# Side-chain substitutions in a nanobody against a DUF1353 domain-containing protein

Target sequence: MSAFTEKLIVSLEKDGKHWQLEKEFEYYTEIFGDRKYIQIPKGFTTDFASIPKIFHSFIEDRDKYNKAAVVHDYLYSSKMFDRKTSDRIFLEAMEVVGISKFKRYLFYLTVRLFGWLYWRGYV

Starting nanobody (VHH): QVQLVESGGGLVQSGDSLRLSCTASGRRILSFAVGWYRQAPGKRRELVADINIISNTNYADSVKGRFTISRDNTKDTVYLQMNSLKPEDTAVYYCNARYWSGFENYWGKGTQVTVSS

A model of the two together, with the target as the first chain:
Amino acid sequence: MSAFTEKLIVSLEKDGKHWQLEKEFEYYTEIFGDRKYIQIPKGFTTDFASIPKIFHSFIEDRDKYNKAAVVHDYLYSSKMFDRKTSDRIFLEAMEVVGISKFKRYLFYLTVRLFGWLYWRGYV
Amino acid sequence: QVQLVESGGGLVQSGDSLRLSCTASGRRILSFAVGWYRQAPGKRRELVADINIISNTNYADSVKGRFTISRDNTKDTVYLQMNSLKPEDTAVYYCNARYWSGFENYWGKGTQVTVSS
Repeated sequence: MSAFTEKLIVSLEKDGKHWQLEKEFEYYTEIFGDRKYIQIPKGFTTDFASIPKIFHSFIEDRDKYNKAAVVHDYLYSSKMFDRKTSDRIFLEAMEVVGISKFKRYLFYLTVRLFGWLYWRGYV
Repeated sequence: QVQLVESGGGLVQSGDSLRLSCTASGRRILSFAVGWYRQAPGKRRELVADINIISNTNYADSVKGRFTISRDNTKDTVYLQMNSLKPEDTAVYYCNARYWSGFENYWGKGTQVTVSS
């Protein structure tokens, strides 16, 4: 069963733009048929770029969304899976935290269509 | 907002080794993919090696087997171990840190490596 195991604890960095994980954060995904842990280390920074700013007004519970967004940002950072798989894990994580079907598919479609702009990087 | 300082360059003989360091300040290096680039006089800057946030690495063909990139996130430092140096490795070596979104890209000032025959 897919699950988050801990609360997301972040602090805002001095630049006012990036958030740093104060504790390691874990997500348990089952999209491969087997359980896989995604362990995000303490100190990882995110700007929560997985949501376009125009959608921020649609997010009724930022805490729920932020959990899924951190996982997605880390998957894009690490490239431990391909982009399609990373986006499917994002969809799963949004369902786990209880984001409505309409909103989670809207966000999923957005990253499927435009996520390649953020997928660039080393290896 | 992120500063990168390279160190460890110098003048060495062919066949010698050097270890370059790239230390980040301002933000933690662990959230960045890091690359070493080099630029010889009259040539374009070229990628030498890179390492992502989970330590997957990539090397230019010209250095594969001789150079090793590694990262130590507790020290906010990325290393380039350069073994079996050749005169053609002579260049200014630059550290580059790139945030996953591709919109944040930071460069160090570079460190000179000179390999004499």

The site on the DUF1353 domain-containing protein included a strand at G43–T46, a helical patch around Y74–S78, and the C-terminal residues through V123. In the starting design, the binder's CDR1 lay against the strand, CDR2 met the helical patch and the C-terminus, and CDR3 reached from target H18 to Y122. Numbering is sequential along each chain and follows no antibody scheme.

All structures and outcomes came from a predictive model and its interface score, and none was confirmed by experiment. Each variant was compared with the parent, the best design up to that point.

## The target's C-terminus and its surroundings

The variant N28R is the reverse of the first substitution in R28N/D50V/R98S, a combination that was predicted to improve binding. Binder D50 had rested on target Y122, whereas V50 lay against V123, a plausible match of nonpolar side chains. Binder position 28 remained peripheral, and S98 gave up the arginine's contacts with target G121 and Y122. Target Y122 lost its hydrogen bonds to binder Y37 and N96 but gained contact with L47. No single substitution could be credited, and all three passed into the new parent.

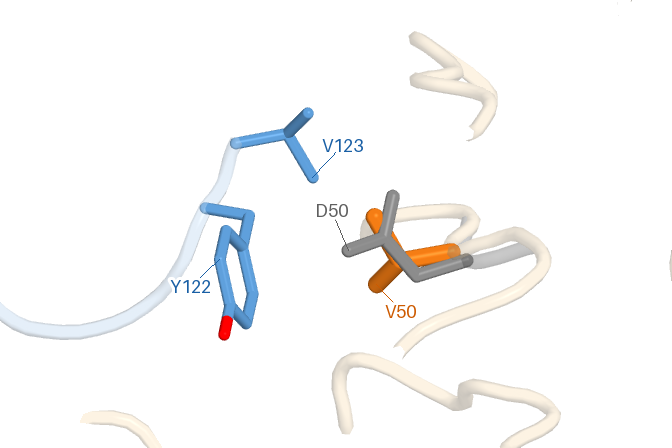
D50V beside target Y122 and V123, with the old side chain in gray, the new one in orange and target residues in blue. These views use one predicted model apiece and draw its polar contacts as dashes; the discussion ignores those that don't recur across predictions.

L30F, in CDR1, was predicted to weaken binding. The leucine lay against target P41 and F44, and phenylalanine kept both while adding G43. The contacts alone did not explain the decline, although a rigid ring may fit this surface less well. L30 was retained.

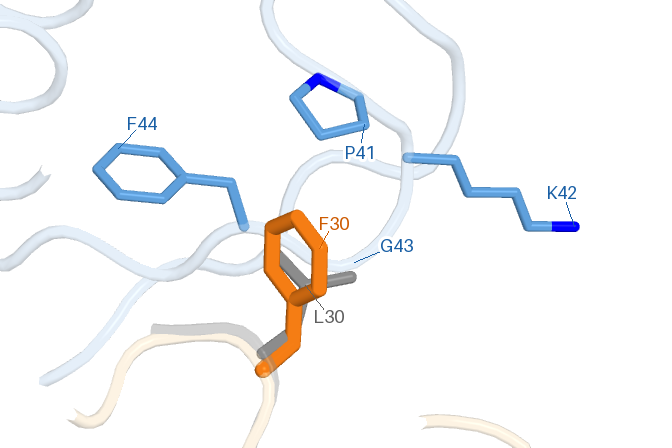
L30F beside target P41, G43 and F44.

With N52H, in CDR2, the nanobody was predicted to bind far worse. Binder N52 had hydrogen-bonded to the backbone of target S78 while touching V123, bridging two parts of the site. The variant could not be placed reliably, suggesting that an imidazole ring could not reproduce the geometry of the smaller amide.

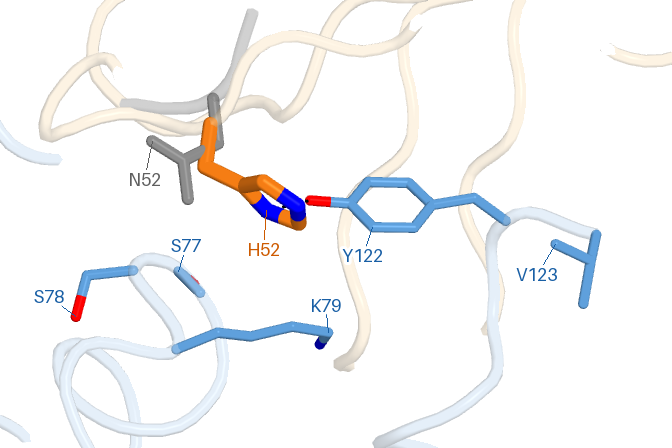
N52H among target S77, S78, K79, Y122 and V123.

## The strand and the helical patch

S31N left predicted binding essentially unchanged. Binder S31 touched target F44 and hydrogen-bonded to both the backbone and side chain of T45. Asparagine preserved these interactions and added a bond to the target G43 backbone, while binder L30 lost contact with F44. Gain and loss may have canceled, and the parent kept serine.

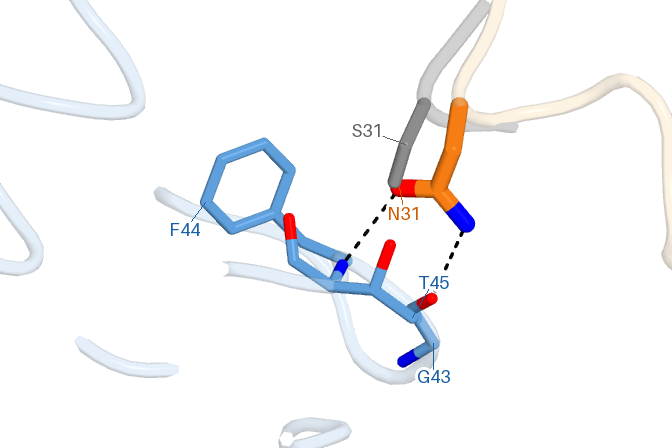
S31N against target G43, F44 and T45.

N28S/W100E/G102P was predicted to impair binding severely, and no dependable bound arrangement emerged. In the parent, N28 and G102 only grazed the target, but W100 nestled against target A49, D73, Y76 and S77. Replacing that indole with a carboxylate near D73 could be costly, as could constraining CDR3 with proline, but the effects were not separable.

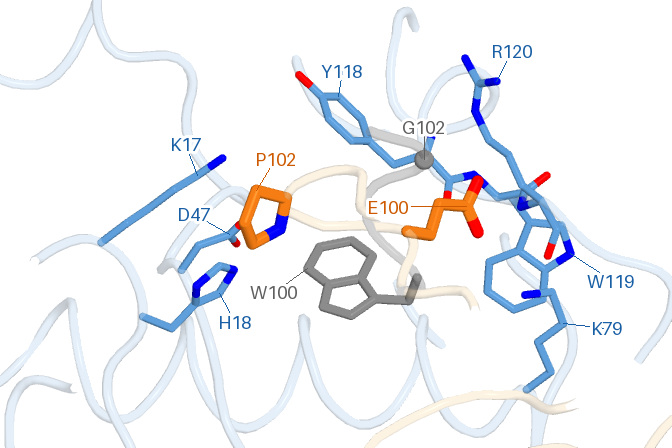
W100E and G102P overlaid on the parent's pose, with target H18, D47, Y118 and R120.

S31K was far inferior by the score. The model could not settle on a placement for this variant. Since serine and asparagine both hydrogen-bonded to target T45, the position probably suited a short, neutral polar group, and lysine may have been too long or too costly to bury against the strand.

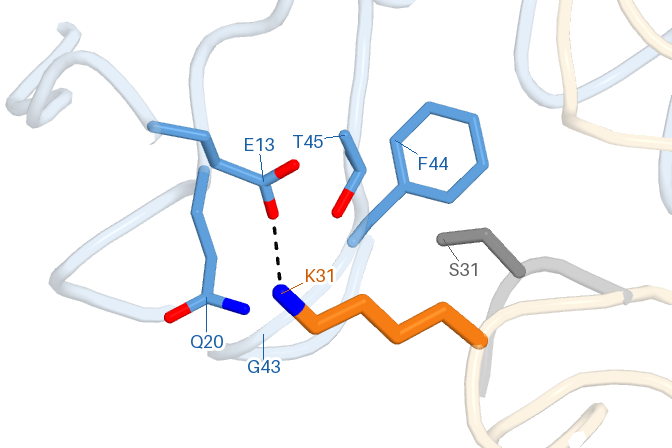
S31K near target E13, Q20, F44 and T45.

The CDR2 substitution N56R was predicted to bind about as well as the parent. Binder N56 merely brushed target V123, while arginine reached the backbone of K79 and M80 with hydrogen bonds and lay along M80. The cost of immobilizing a flexible side chain may have offset these additions. The substitution was not carried forward.

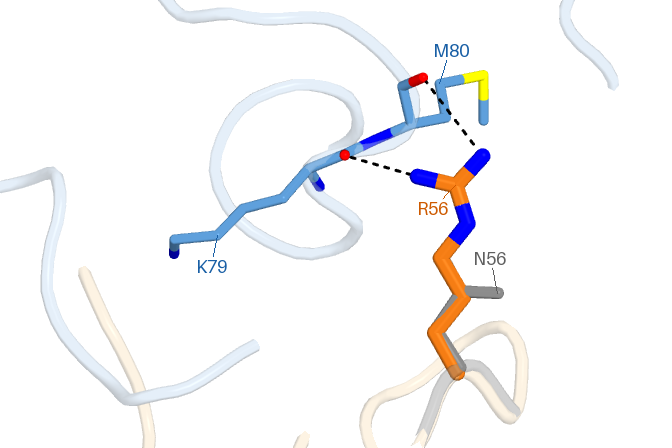
N56R beside target K79 and M80.

For I54A/Y99N/F103Y, much weaker binding was predicted, with no trustworthy model of the complex. Each substitution altered an existing contact. Binder I54 had covered target S78 and M80, Y99 had touched H18 and bonded to the T45 backbone, and F103 had leaned on Y118. Lost nonpolar surface at binder positions 54 and 99 was a plausible cause, though the new hydroxyl at 103 could also have contributed.

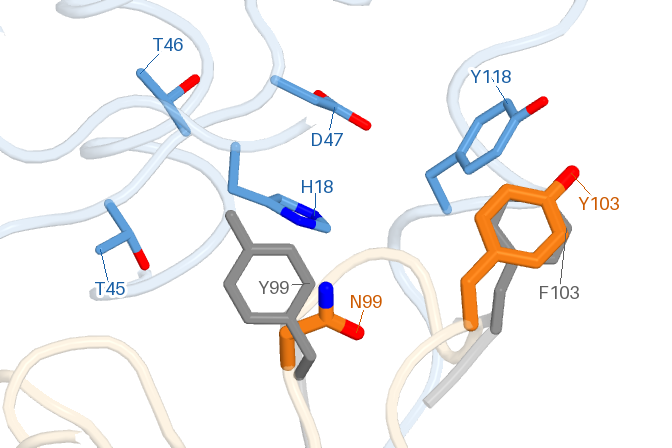
Y99N and F103Y with target H18, T45, D47 and Y118.

R27I/L30K/S101L was predicted to bind far worse and could not be positioned with confidence. It removed the salt bridge between binder R27 and target E13, and put a charge where L30 had met target P41 and F44. Binder S101 had only skimmed target D47 and Y118, though leucine would need more room. Any of these changes might have been responsible.

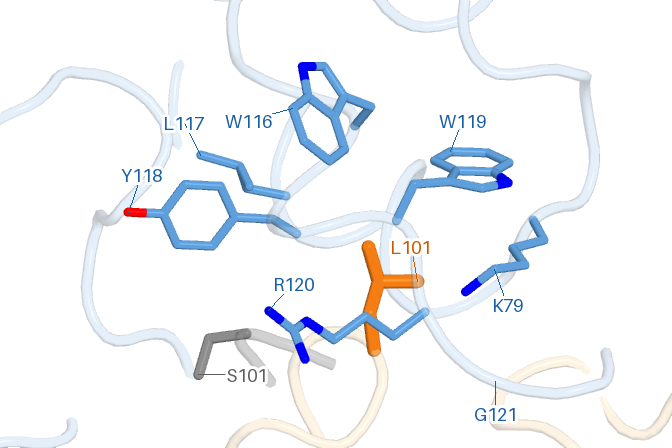
S101L overlaid on the parent's pose, with target K79 and W116–G121.

L30Y/I53L/N58D was inferior by the score, although its contacts changed little. Binder L53 met the same target residues as isoleucine, namely F44, Y74, S77 and S78, and position 58 stayed marginal. Elsewhere, binder V50 gained target Y122 and W100 lost A49. Y30 added contact with target G43, as F30 had, so the result was consistent with a penalty for an aromatic ring there without isolating it.

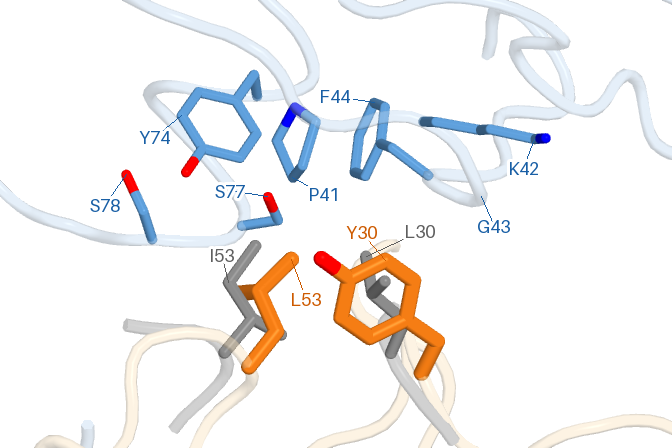
I53L and L30Y with target P41, F44, Y74, S77 and S78.

N28R/S31N/V50D was predicted to impair binding. Binder R28 made no persistent contact, and D50 traded valine's packing against target V123 for a glancing touch on Y122. Binder L47 lost target Y122, while L30 and I53 lost F44. Because S31N alone had been neutral, the result suggested that N28, V50 or both were useful in the parent.

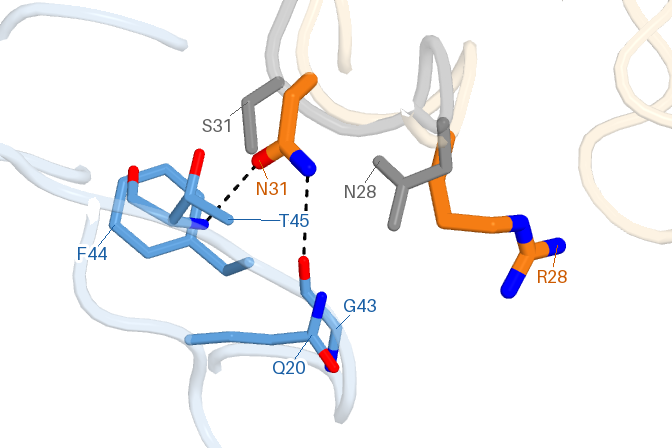
S31N and N28R near target Q20, G43, F44 and T45.

I53N was predicted to weaken binding sharply, leaving the nanobody's placement uncertain. Binder I53 had sat among target F44, Y74, S77 and S78. Asparagine is not much smaller, but its amide needs hydrogen-bond partners, so this partly aromatic patch appeared to call for a hydrophobic side chain.

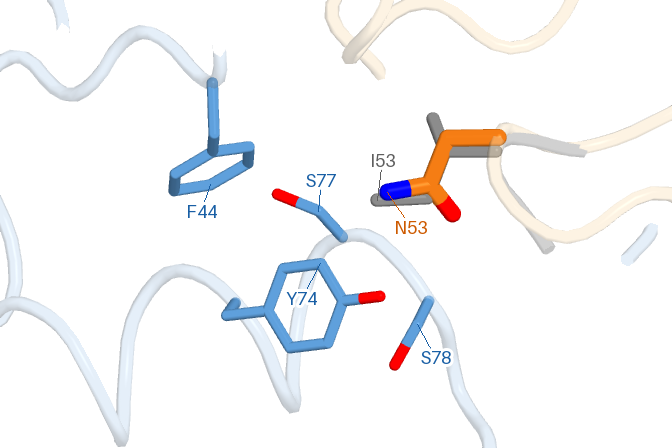
I53N overlaid on the parent's pose, with target F44, Y74, S77 and S78.

## CDR3 between target D47 and R120

S31M/S101V/G102W was far inferior by the score and gave no reliable complex. Methionine removed the hydroxyl with which binder S31 could bond to target T45 and, like lysine, introduced a long side chain. The other substitutions added bulk where CDR3 had made only light contact, so the loss could not be assigned to one position.

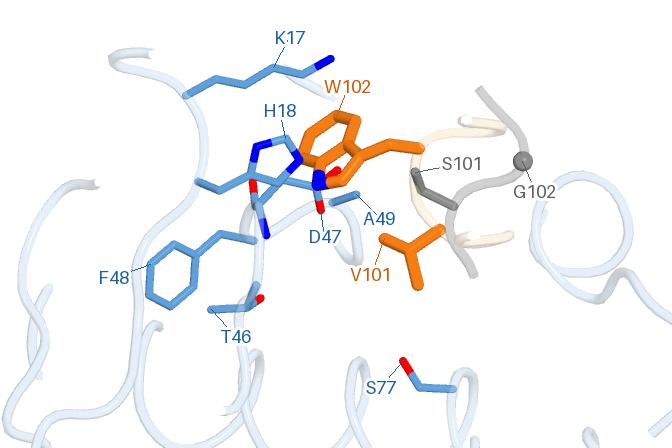
S101V and G102W overlaid on the parent's pose, with target H18, D47, A49 and S77.

G102L was predicted to strengthen binding. Glycine had only brushed target R120, whereas leucine rested against D47. Binder R27 gained a hydrogen bond to target T45, Y99 exchanged H18 for F44, W100 left A49 and met R120, and I53 lost F44. Leucine offers a carboxylate no polar partner, so the benefit may have come from added surface and a repositioned CDR3. This variant became the parent.

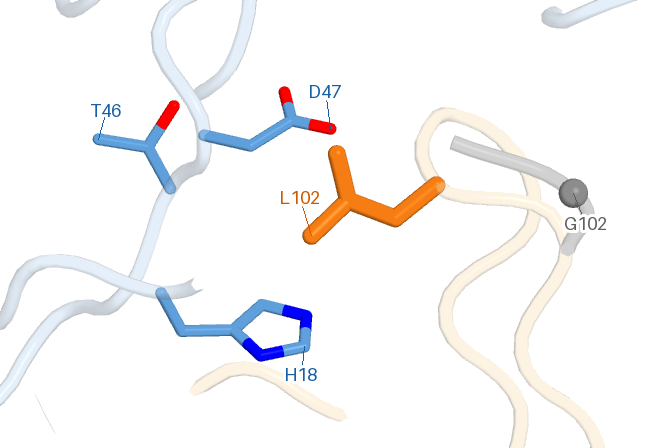
G102L near target H18, T46 and D47, with the earlier binder overlaid on the new pose.

With I53Q/W100I/L102S, binding was predicted to be greatly impaired, and the bound position was unresolved. Glutamine put an amide at the site that had faced target Y74, S77 and S78, echoing I53N. The variant also lost the indole against target R120 and the leucine against D47, so several losses of packing may have combined.

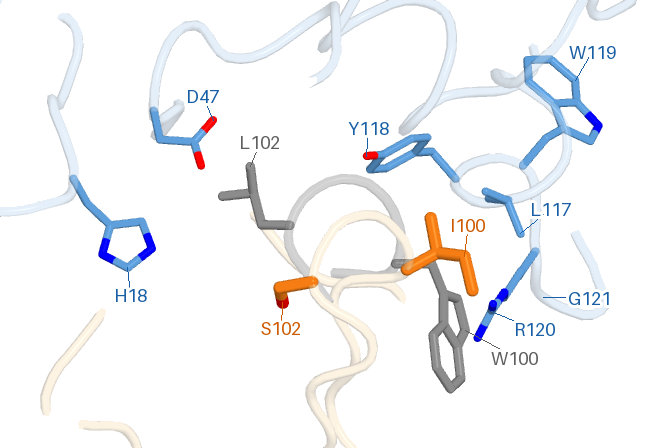
W100I and L102S overlaid on the parent's pose, with target H18, D47, Y118 and R120.

The W100F variant was predicted to bind worse. Phenylalanine still lay against target R120 and also touched G121, so the cause was not a missing partner. The broader indole may have covered the arginine more effectively or supported the loop better. W100 was retained.

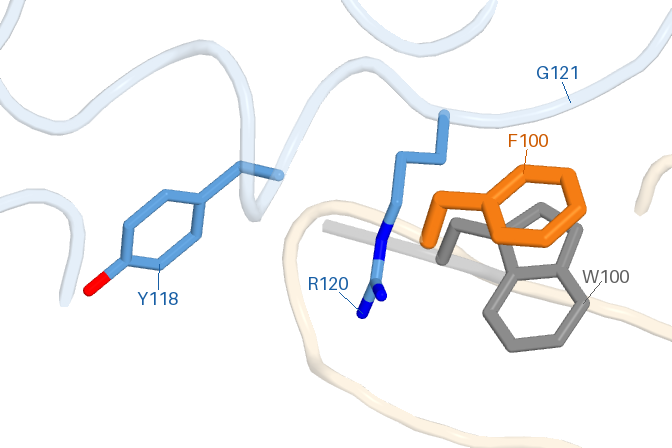
W100F beside target Y118, R120 and G121.

I53N/Y99V/F103V was predicted to weaken binding greatly, and no convincing placement was found. Valines replaced binder Y99, which had lain along target F44 and T45, and F103, which had covered L117 and Y118. I53N alone had been very damaging in the previous parent and might have sufficed here, leaving the cost of the valines unknown.

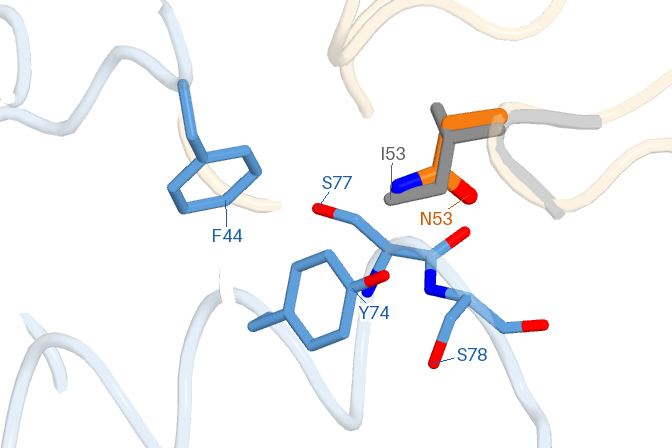
I53N from the combined variant overlaid on the parent's pose, with target F44, Y74, S77 and S78.

## The whole interface

The best design carried R28N/D50V/R98S/G102L. It was predicted to bind far better than the starting nanobody, and its interface was modeled with confidence.

Final sequence: QVQLVESGGGLVQSGDSLRLSCTASGRNILSFAVGWYRQAPGKRRELVAVINIISNTNYADSVKGRFTISRDNTKDTVYLQMNSLKPEDTAVYYCNASYWSLFENYWGKGTQVTVSS

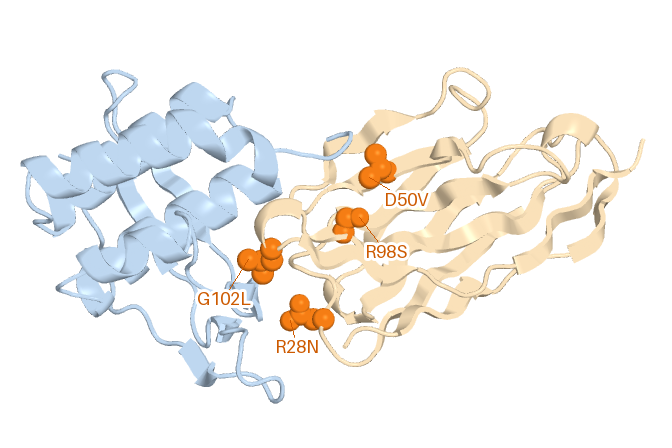
The final complex, with the target in pale blue, the binder in pale orange and side chains that differ from the start as orange spheres.

Along the target strand, the predictions favored leucine over an aromatic ring at binder position 30, and serine or asparagine at 31 to hydrogen-bond with target T45. At the helical patch, they favored the compact amide of binder N52 beside the hydrophobic I53. In CDR3, they preferred tryptophan to phenylalanine at 100, against target R120, and leucine to glycine at 102, against D47.

Other features were tested only in combination and were less certain. These included binder V50 against target V123, the salt bridge from R27 to target E13, and the packing of binder I54, Y99 and F103.

The clearest choices to avoid were lysine at binder position 31, histidine at 52 and a polar amide at 53. Extra hydrogen bonds at 31 or 56 brought no predicted gain. Overall, the predictions favored short polar side chains where the target's backbone was within reach, surrounded by well-fitted nonpolar ones.